# Editing a minibinder against a bacterial four-helix bundle protein

Our target was a bacterial four-helix bundle protein.

Target sequence: MQDYKELLVWQKSHAFVLSIYKSLLTFPKDEAFNLISQLKRASTSIPTNIAEGTGRFTQKDFASYLQIALGSSHEVEYLILLSKDLGFMNPEPYQLHWQHINEIKAMLISLIKKVRN

Starting binder: DSETEKKIAEVAEKLVKLFMKAGFTESEAKKLAAALISNYKSQGLDEKEVLEKLEDMKKRMEKIQAKKAKAQAELYANQ

Predicted structure:
Amino acid sequence: MQDYKELLVWQKSHAFVLSIYKSLLTFPKDEAFNLISQLKRASTSIPTNIAEGTGRFTQKDFASYLQIALGSSHEVEYLILLSKDLGFMNPEPYQLHWQHINEIKAMLISLIKKVRN
Amino acid sequence: DSETEKKIAEVAEKLVKLFMKAGFTESEAKKLAAALISNYKSQGLDEKEVLEKLEDMKKRMEKIQAKKAKAQAELYANQ
Repeated sequence: MQDYKELLVWQKSHAFVLSIYKSLLTFPKDEAFNLISQLKRASTSIPTNIAEGTGRFTQKDFASYLQIALGSSHEVEYLILLSKDLGFMNPEPYQLHWQHINEIKAMLISLIKKVRN
Repeated sequence: DSETEKKIAEVAEKLVKLFMKAGFTESEAKKLAAALISNYKSQGLDEKEVLEKLEDMKKRMEKIQAKKAKAQAELYANQ
């Protein structure tokens, strides 16, 4: 049984969630409430599903949870783009989040291939 | 011009539907689409540039939603 805290992709996803929450503090709450909620939900889903997957008995089940985490990473990518284009997120934090989410996506894809092999 | 304005309205309607698939209410989705257009115009973008930005957002959302649906379908198939 694998400890999810030892997985680099979990560590990066956890840190990413913290950085997203920090950026969300600057969003105008009255204008962005549902977007804030959706971005919190989608970003936290990534490390949550990685951790859930490591608790599974089979590699097939592990890979399935990683696929859900990957889906959530795609959702975060469009939500941060939306946040930038609405003017709620400045270009500089957006670029950092974009780099980090794409790194996480690449790591998830690689891990899924390894687990299914 | 009039044709570009019509295309902007058409893409905005499609964006509203995509926002609703992402979990926003219809009222929220309409506000988001209007806010996108307003923000692009405030950046100094003309109507053709606004249309290009909206089409790009639509294409990105369609692609992302398709990948999310595929990932969820794969989870069910593995159970």

Every structure and outcome here was predicted by computer, and none was confirmed by experiment.

## L36W+I64F

We began with L36W+I64F. On the binder's second helix, L36 lay against target L82, D85 and L86, while I64, on its third, met target H74, E75 and Y78. If these edits were introduced, the prediction went, binding would weaken greatly. No reliable binding pose emerged, perhaps because one or both rings were too bulky. The starting binder remained the reference, our best design so far and the basis for the next variant.

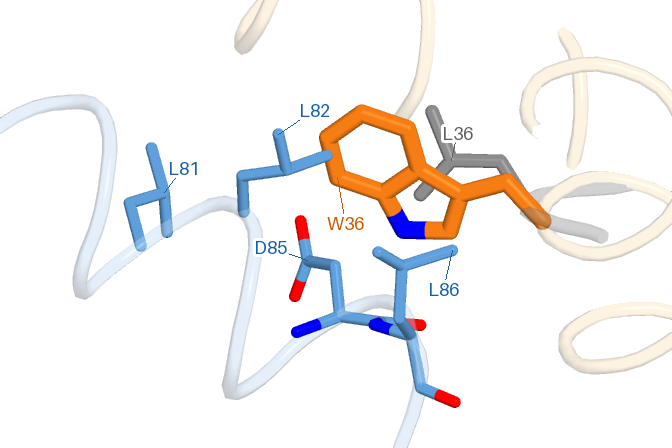
L36W laid onto the reference pose, with the old side chain gray, the new one orange and target L81, L82, D85 and L86 blue. In every panel, a dashed line is a polar contact in that particular model; a bond that most other predictions lack is treated as absent in the text.

## L36Y+I64L

L36Y+I64L changed the same two binder residues, which faced target L82 and Y78, respectively. Carrying this pair, the binder was predicted to be severely impaired relative to the reference. Its placement was again uncertain. Since leucine resembles isoleucine, the ring at position 36 seemed the likelier cause, though neither edit was tested alone.

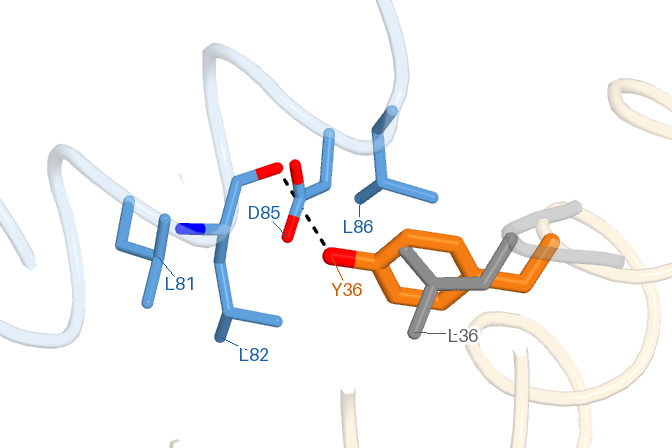
L36Y beside target L81, L82, D85 and L86.

## M57Q+R60W

Next came M57Q+R60W in the third helix, where M57 touched target L81 and L82, and R60 touched L81. This yielded a binder expected to grip less firmly than the reference. There were no trustworthy contacts to inspect. Glutamine may have suited the leucines poorly, or tryptophan may have crowded them.

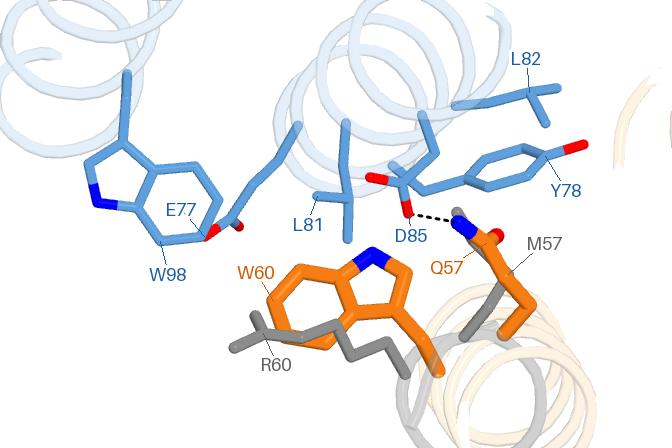
M57Q+R60W with target residues including Y78, L81, L82 and W98.

## E28Y+K67A

E28Y+K67A removed two charges. In the second helix, E28 had leaned on and hydrogen-bonded to target N34, and in the third, K67 had rested on target H74. Engineered into the reference, the edits tightened predicted binding, and both were carried forward.

Y28 stayed against target N34 and hydrogen-bonded to the backbone of target E31. A67 still reached target H74, although binder Q72 lost touch with target I68. Tyrosine may have helped by combining a packing surface with a far-reaching hydroxyl, but trimming the lysine could also have contributed.

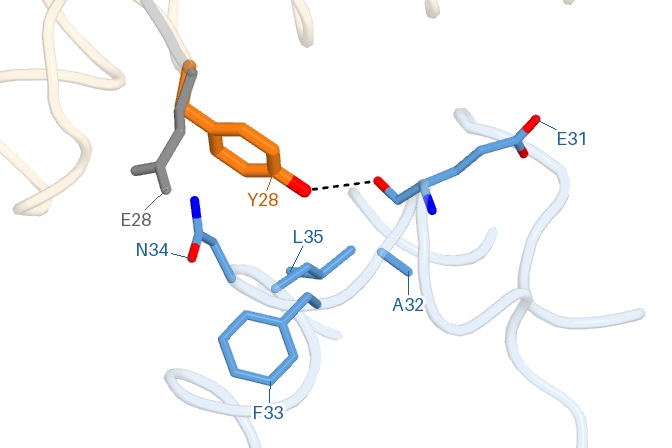
E28Y alongside target residues E31 through L35.

## L36P+A71I

L36P+A71I replaced the leucine lying on target L82, D85 and L86, and a third-helix alanine that only grazed target Q67. Computational scoring placed this variant far below the reference. It found no dependable pose. Proline lacks the backbone hydrogen that helices use for bonding, so it may have distorted the second helix.

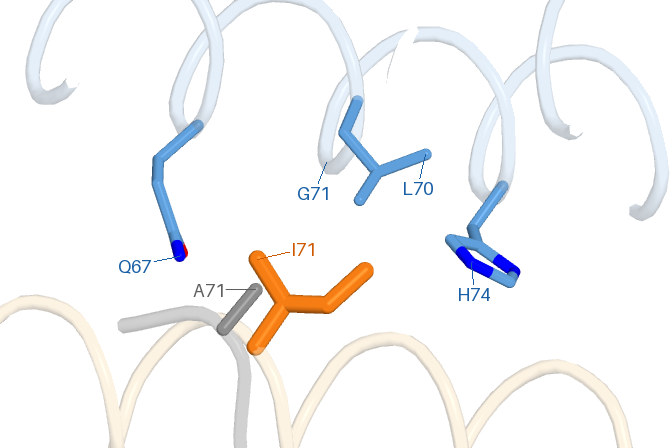
A71I near target Q67, L70, G71 and H74.

## M57K+K68E

M57K+K68E altered two third-helix contacts: M57 now touched target L81, L82 and D85, and K68 formed a salt bridge with target E75. With these edits in place, modelled binding was much weaker than for the reference. The pose was unresolved, but a charge beside the target's leucines and an acid facing its E75 were both plausible penalties.

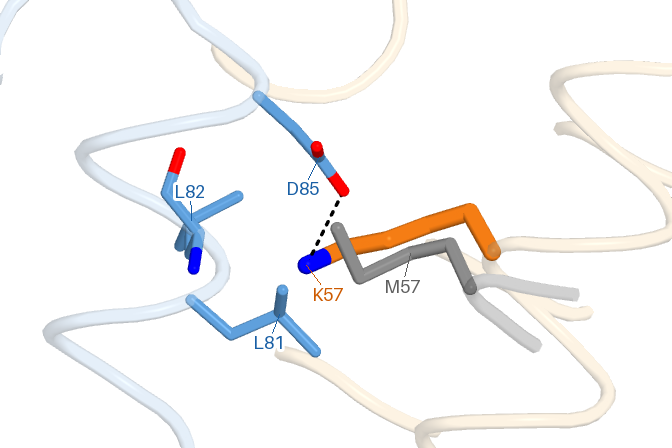
M57K beside target L81, L82 and D85.

## M57K+K68L

M57K+K68L again replaced the methionine on the target's leucines, this time changing the partner of target E75 to leucine. If this pair was introduced, binding was expected to weaken sharply. No convincing complex formed. Repulsion from E68 therefore wasn't needed for a large loss, which left K57 and the missing salt bridge as suspects.

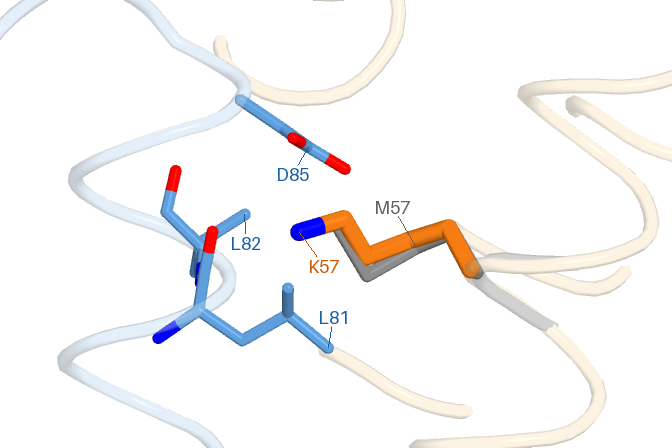
M57K laid onto the reference pose, near target L81, L82 and D85.

## F24T+Y40K

We then came to F24T+Y40K. From a binder loop, F24 nestled against target N34, L35, Q38 and L79, while second-helix Y40 touched and hydrogen-bonded to target D85. Carrying both edits, the binder was heavily impaired in predicted binding compared with the reference. It could not be placed reliably. Any attraction between lysine and aspartate apparently failed to make up for losing two aromatic rings.

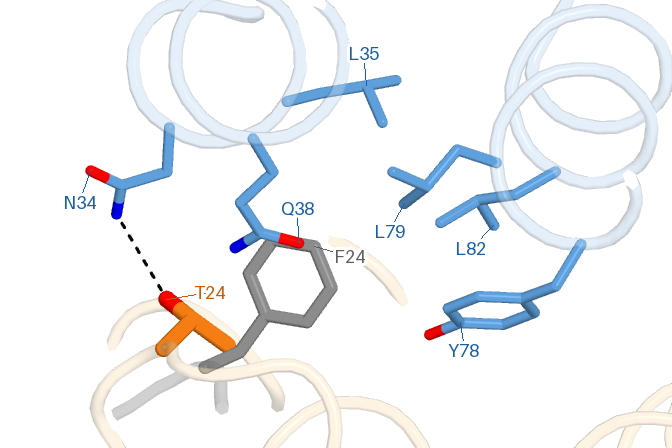
F24T with target residues including N34, L35, Q38 and L79.

## N39H+K68H

N39H+K68H introduced two histidines. Second-helix N39 had hydrogen-bonded to the backbone of target D85 and touched target L86, and K68 had paired with target E75. The edits yielded a binder computed to hold less firmly than the reference.

H39 lay against target D85 and L86 without the hydrogen bond. H68 touched target G71 and bonded to its backbone, which probably did not repay the two lost polar interactions.

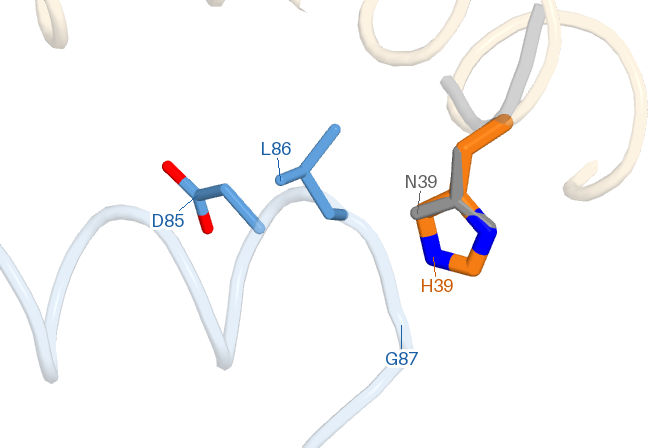
N39H next to target D85, L86 and G87.

## G23S+L36Q

G23S+L36Q changed a loop glycine that brushed target Q38, along with the leucine on target L82, D85 and L86. Built into the reference, the pair greatly loosened predicted binding. No pose was credible enough to read. Polar glutamine may have matched the target's leucines badly, or the loop may have needed glycine's flexibility.

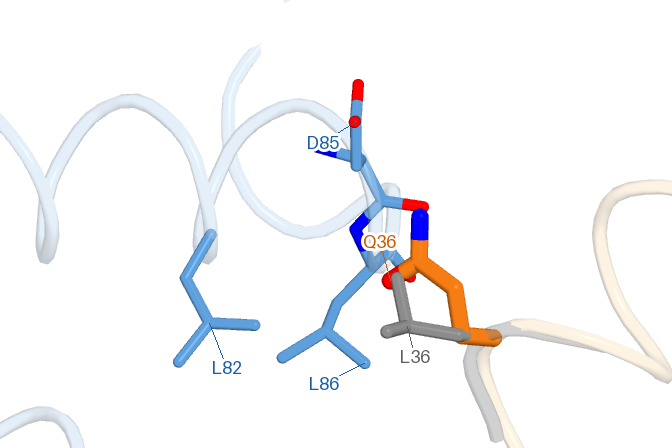
L36Q laid onto the reference pose, by target L82, D85 and L86.

## F24L+M57I

F24L+M57I kept both sites hydrophobic, replacing the ring on target N34, L35, Q38 and L79, and the methionine on target L81, L82 and D85. Scoring placed its predicted binding below the reference. The binder's position was unclear, but the loss suggested that shape mattered as well as hydrophobicity.

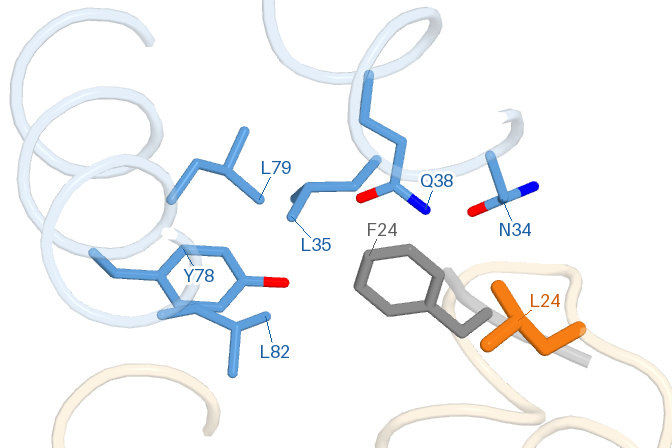
F24L with target residues including N34, L35, Q38 and L79.

## L36M+K68L

L36M+K68L revisited the binder's contact with target L82, D85 and L86, and its salt bridge to target E75. With both edits in place, computed binding was weaker than for the reference. Lacking a reliable pose, we could not separate a poorer methionine fit from the lost charge pair.

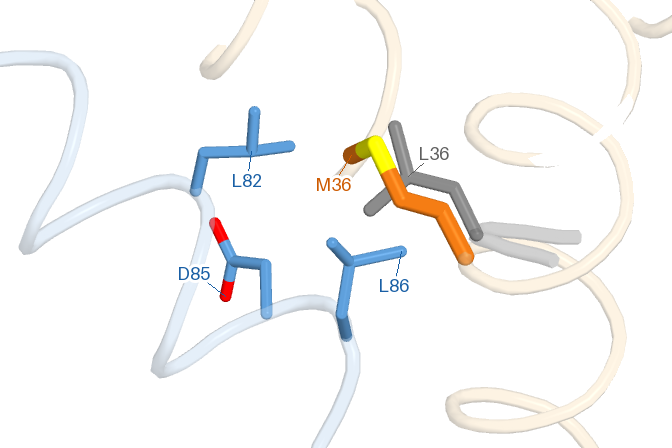
L36M facing target L82, D85 and L86.

## M57H+R60A

M57H+R60A replaced residues one helical turn apart. Both touched target L81, and M57 also met target L82 and D85. If these edits were introduced, binding was predicted to improve greatly, so this variant became the reference.

H57 hydrogen-bonded to target Y78 and D85 while resting against Y78 and L82. A60 also met target Y78, and binder N39 gained a hydrogen bond to the backbone of target L86. Histidine's ring, with its two nitrogens, plausibly suited this partly polar patch, and alanine may have made room for it. Their contributions were not separated.

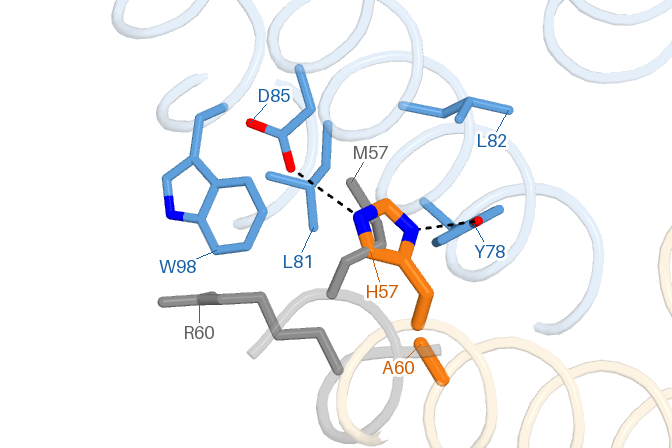
M57H+R60A among target Y78, L81, L82, D85 and W98.

## F24V+E74L

F24V+E74L struck distant sites. F24 now lay on target N34, L35 and Q38, while E74, late in the third helix, made a salt bridge with target R116. Carrying these edits, the binder was expected to bind far more poorly than the reference.

V24 only skimmed target Q38, L74 settled against target Q67, and binder L75 lost contact with target Y65. The reduced loop packing and the broken salt bridge could each have contributed.

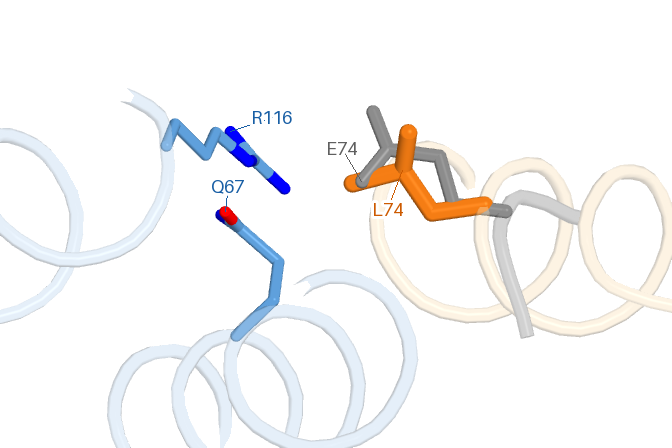
E74L near target Q67 and R116.

## Y40F+I64M

Y40F+I64M removed the hydroxyl from the tyrosine bonded to target D85, and replaced the isoleucine on target H74, E75 and Y78. This yielded a binder predicted to grip much more firmly than the reference, and both edits were kept.

F40 still touched target D85, without a hydrogen bond, and M64 had the same neighbours as before. Binder N39, H57 and A67 picked up packing against target L86, L81 and H74, respectively. Flexible, unbranched methionine may have let the helix settle better, though these contacts hardly explained so large a gain.

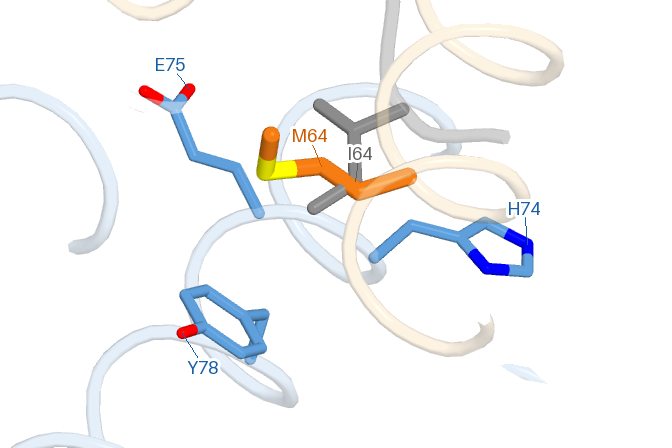
I64M against target H74, E75 and Y78.

## A60W+M64N

A60W+M64N enlarged the alanine on target Y78 and put a shorter, polar residue where methionine met target H74, E75 and Y78. Engineered into the reference, these edits loosened modelled binding drastically, and they were dropped.

W60 spread across target E77, Y78, L81 and W98, while N64 traded methionine's packing for a hydrogen bond to the backbone of target H74. Binder E74 and L75 gained contacts, but N39 lost its bond to target L86 and H57 left target L81. The new contacts may have come at the cost of a better overall fit.

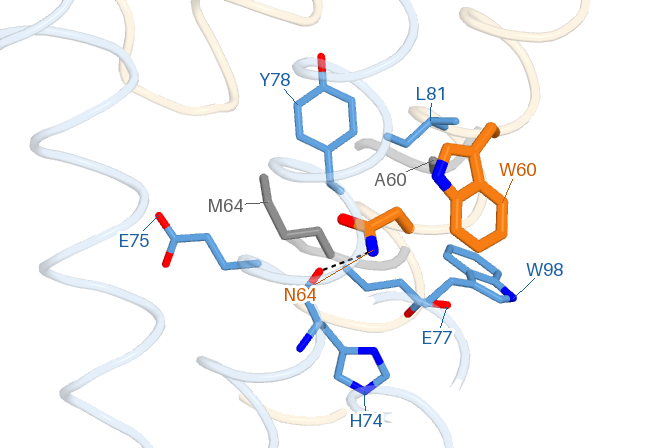
A60W+M64N with target H74, E75, E77, Y78, L81 and W98.

## E28Y+Y40F+M57H+R60A+I64M+K67A

The best design combined these six edits. It had a confidently modelled interface and was predicted to bind far better than the starting binder.

Final binder: DSETEKKIAEVAEKLVKLFMKAGFTESYAKKLAAALISNFKSQGLDEKEVLEKLEDHKKAMEKMQAAKAKAQAELYANQ

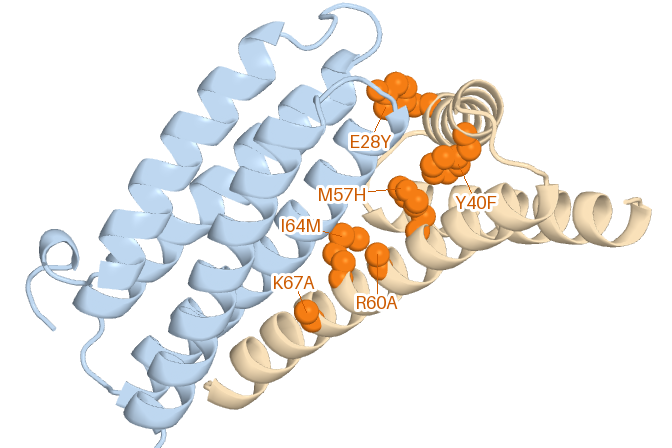
The final complex, with the target pale blue, the binder pale orange and the changed side chains as orange spheres.

So what did this target want? Around its Y78, L81, L82, D85 and L86, the predictions favored a binder with leucine at 36, a backbone-bonding asparagine at 39, phenylalanine at 40, and a hydrogen-bonding histidine at 57 beside a small residue at 60. Near target N34, they favored aromatic rings at binder positions 24 and 28. Along the binder's third helix, they favored methionine at 64, alanine at 67, and K68 and E74 as charge partners for target E75 and R116.

They disfavored variants that replaced binder L36, shrank F24, put lysine at 57, tryptophan at 60 or asparagine at 64, or broke either salt bridge. Because every edit came with a partner, each preference at a single position remained an inference.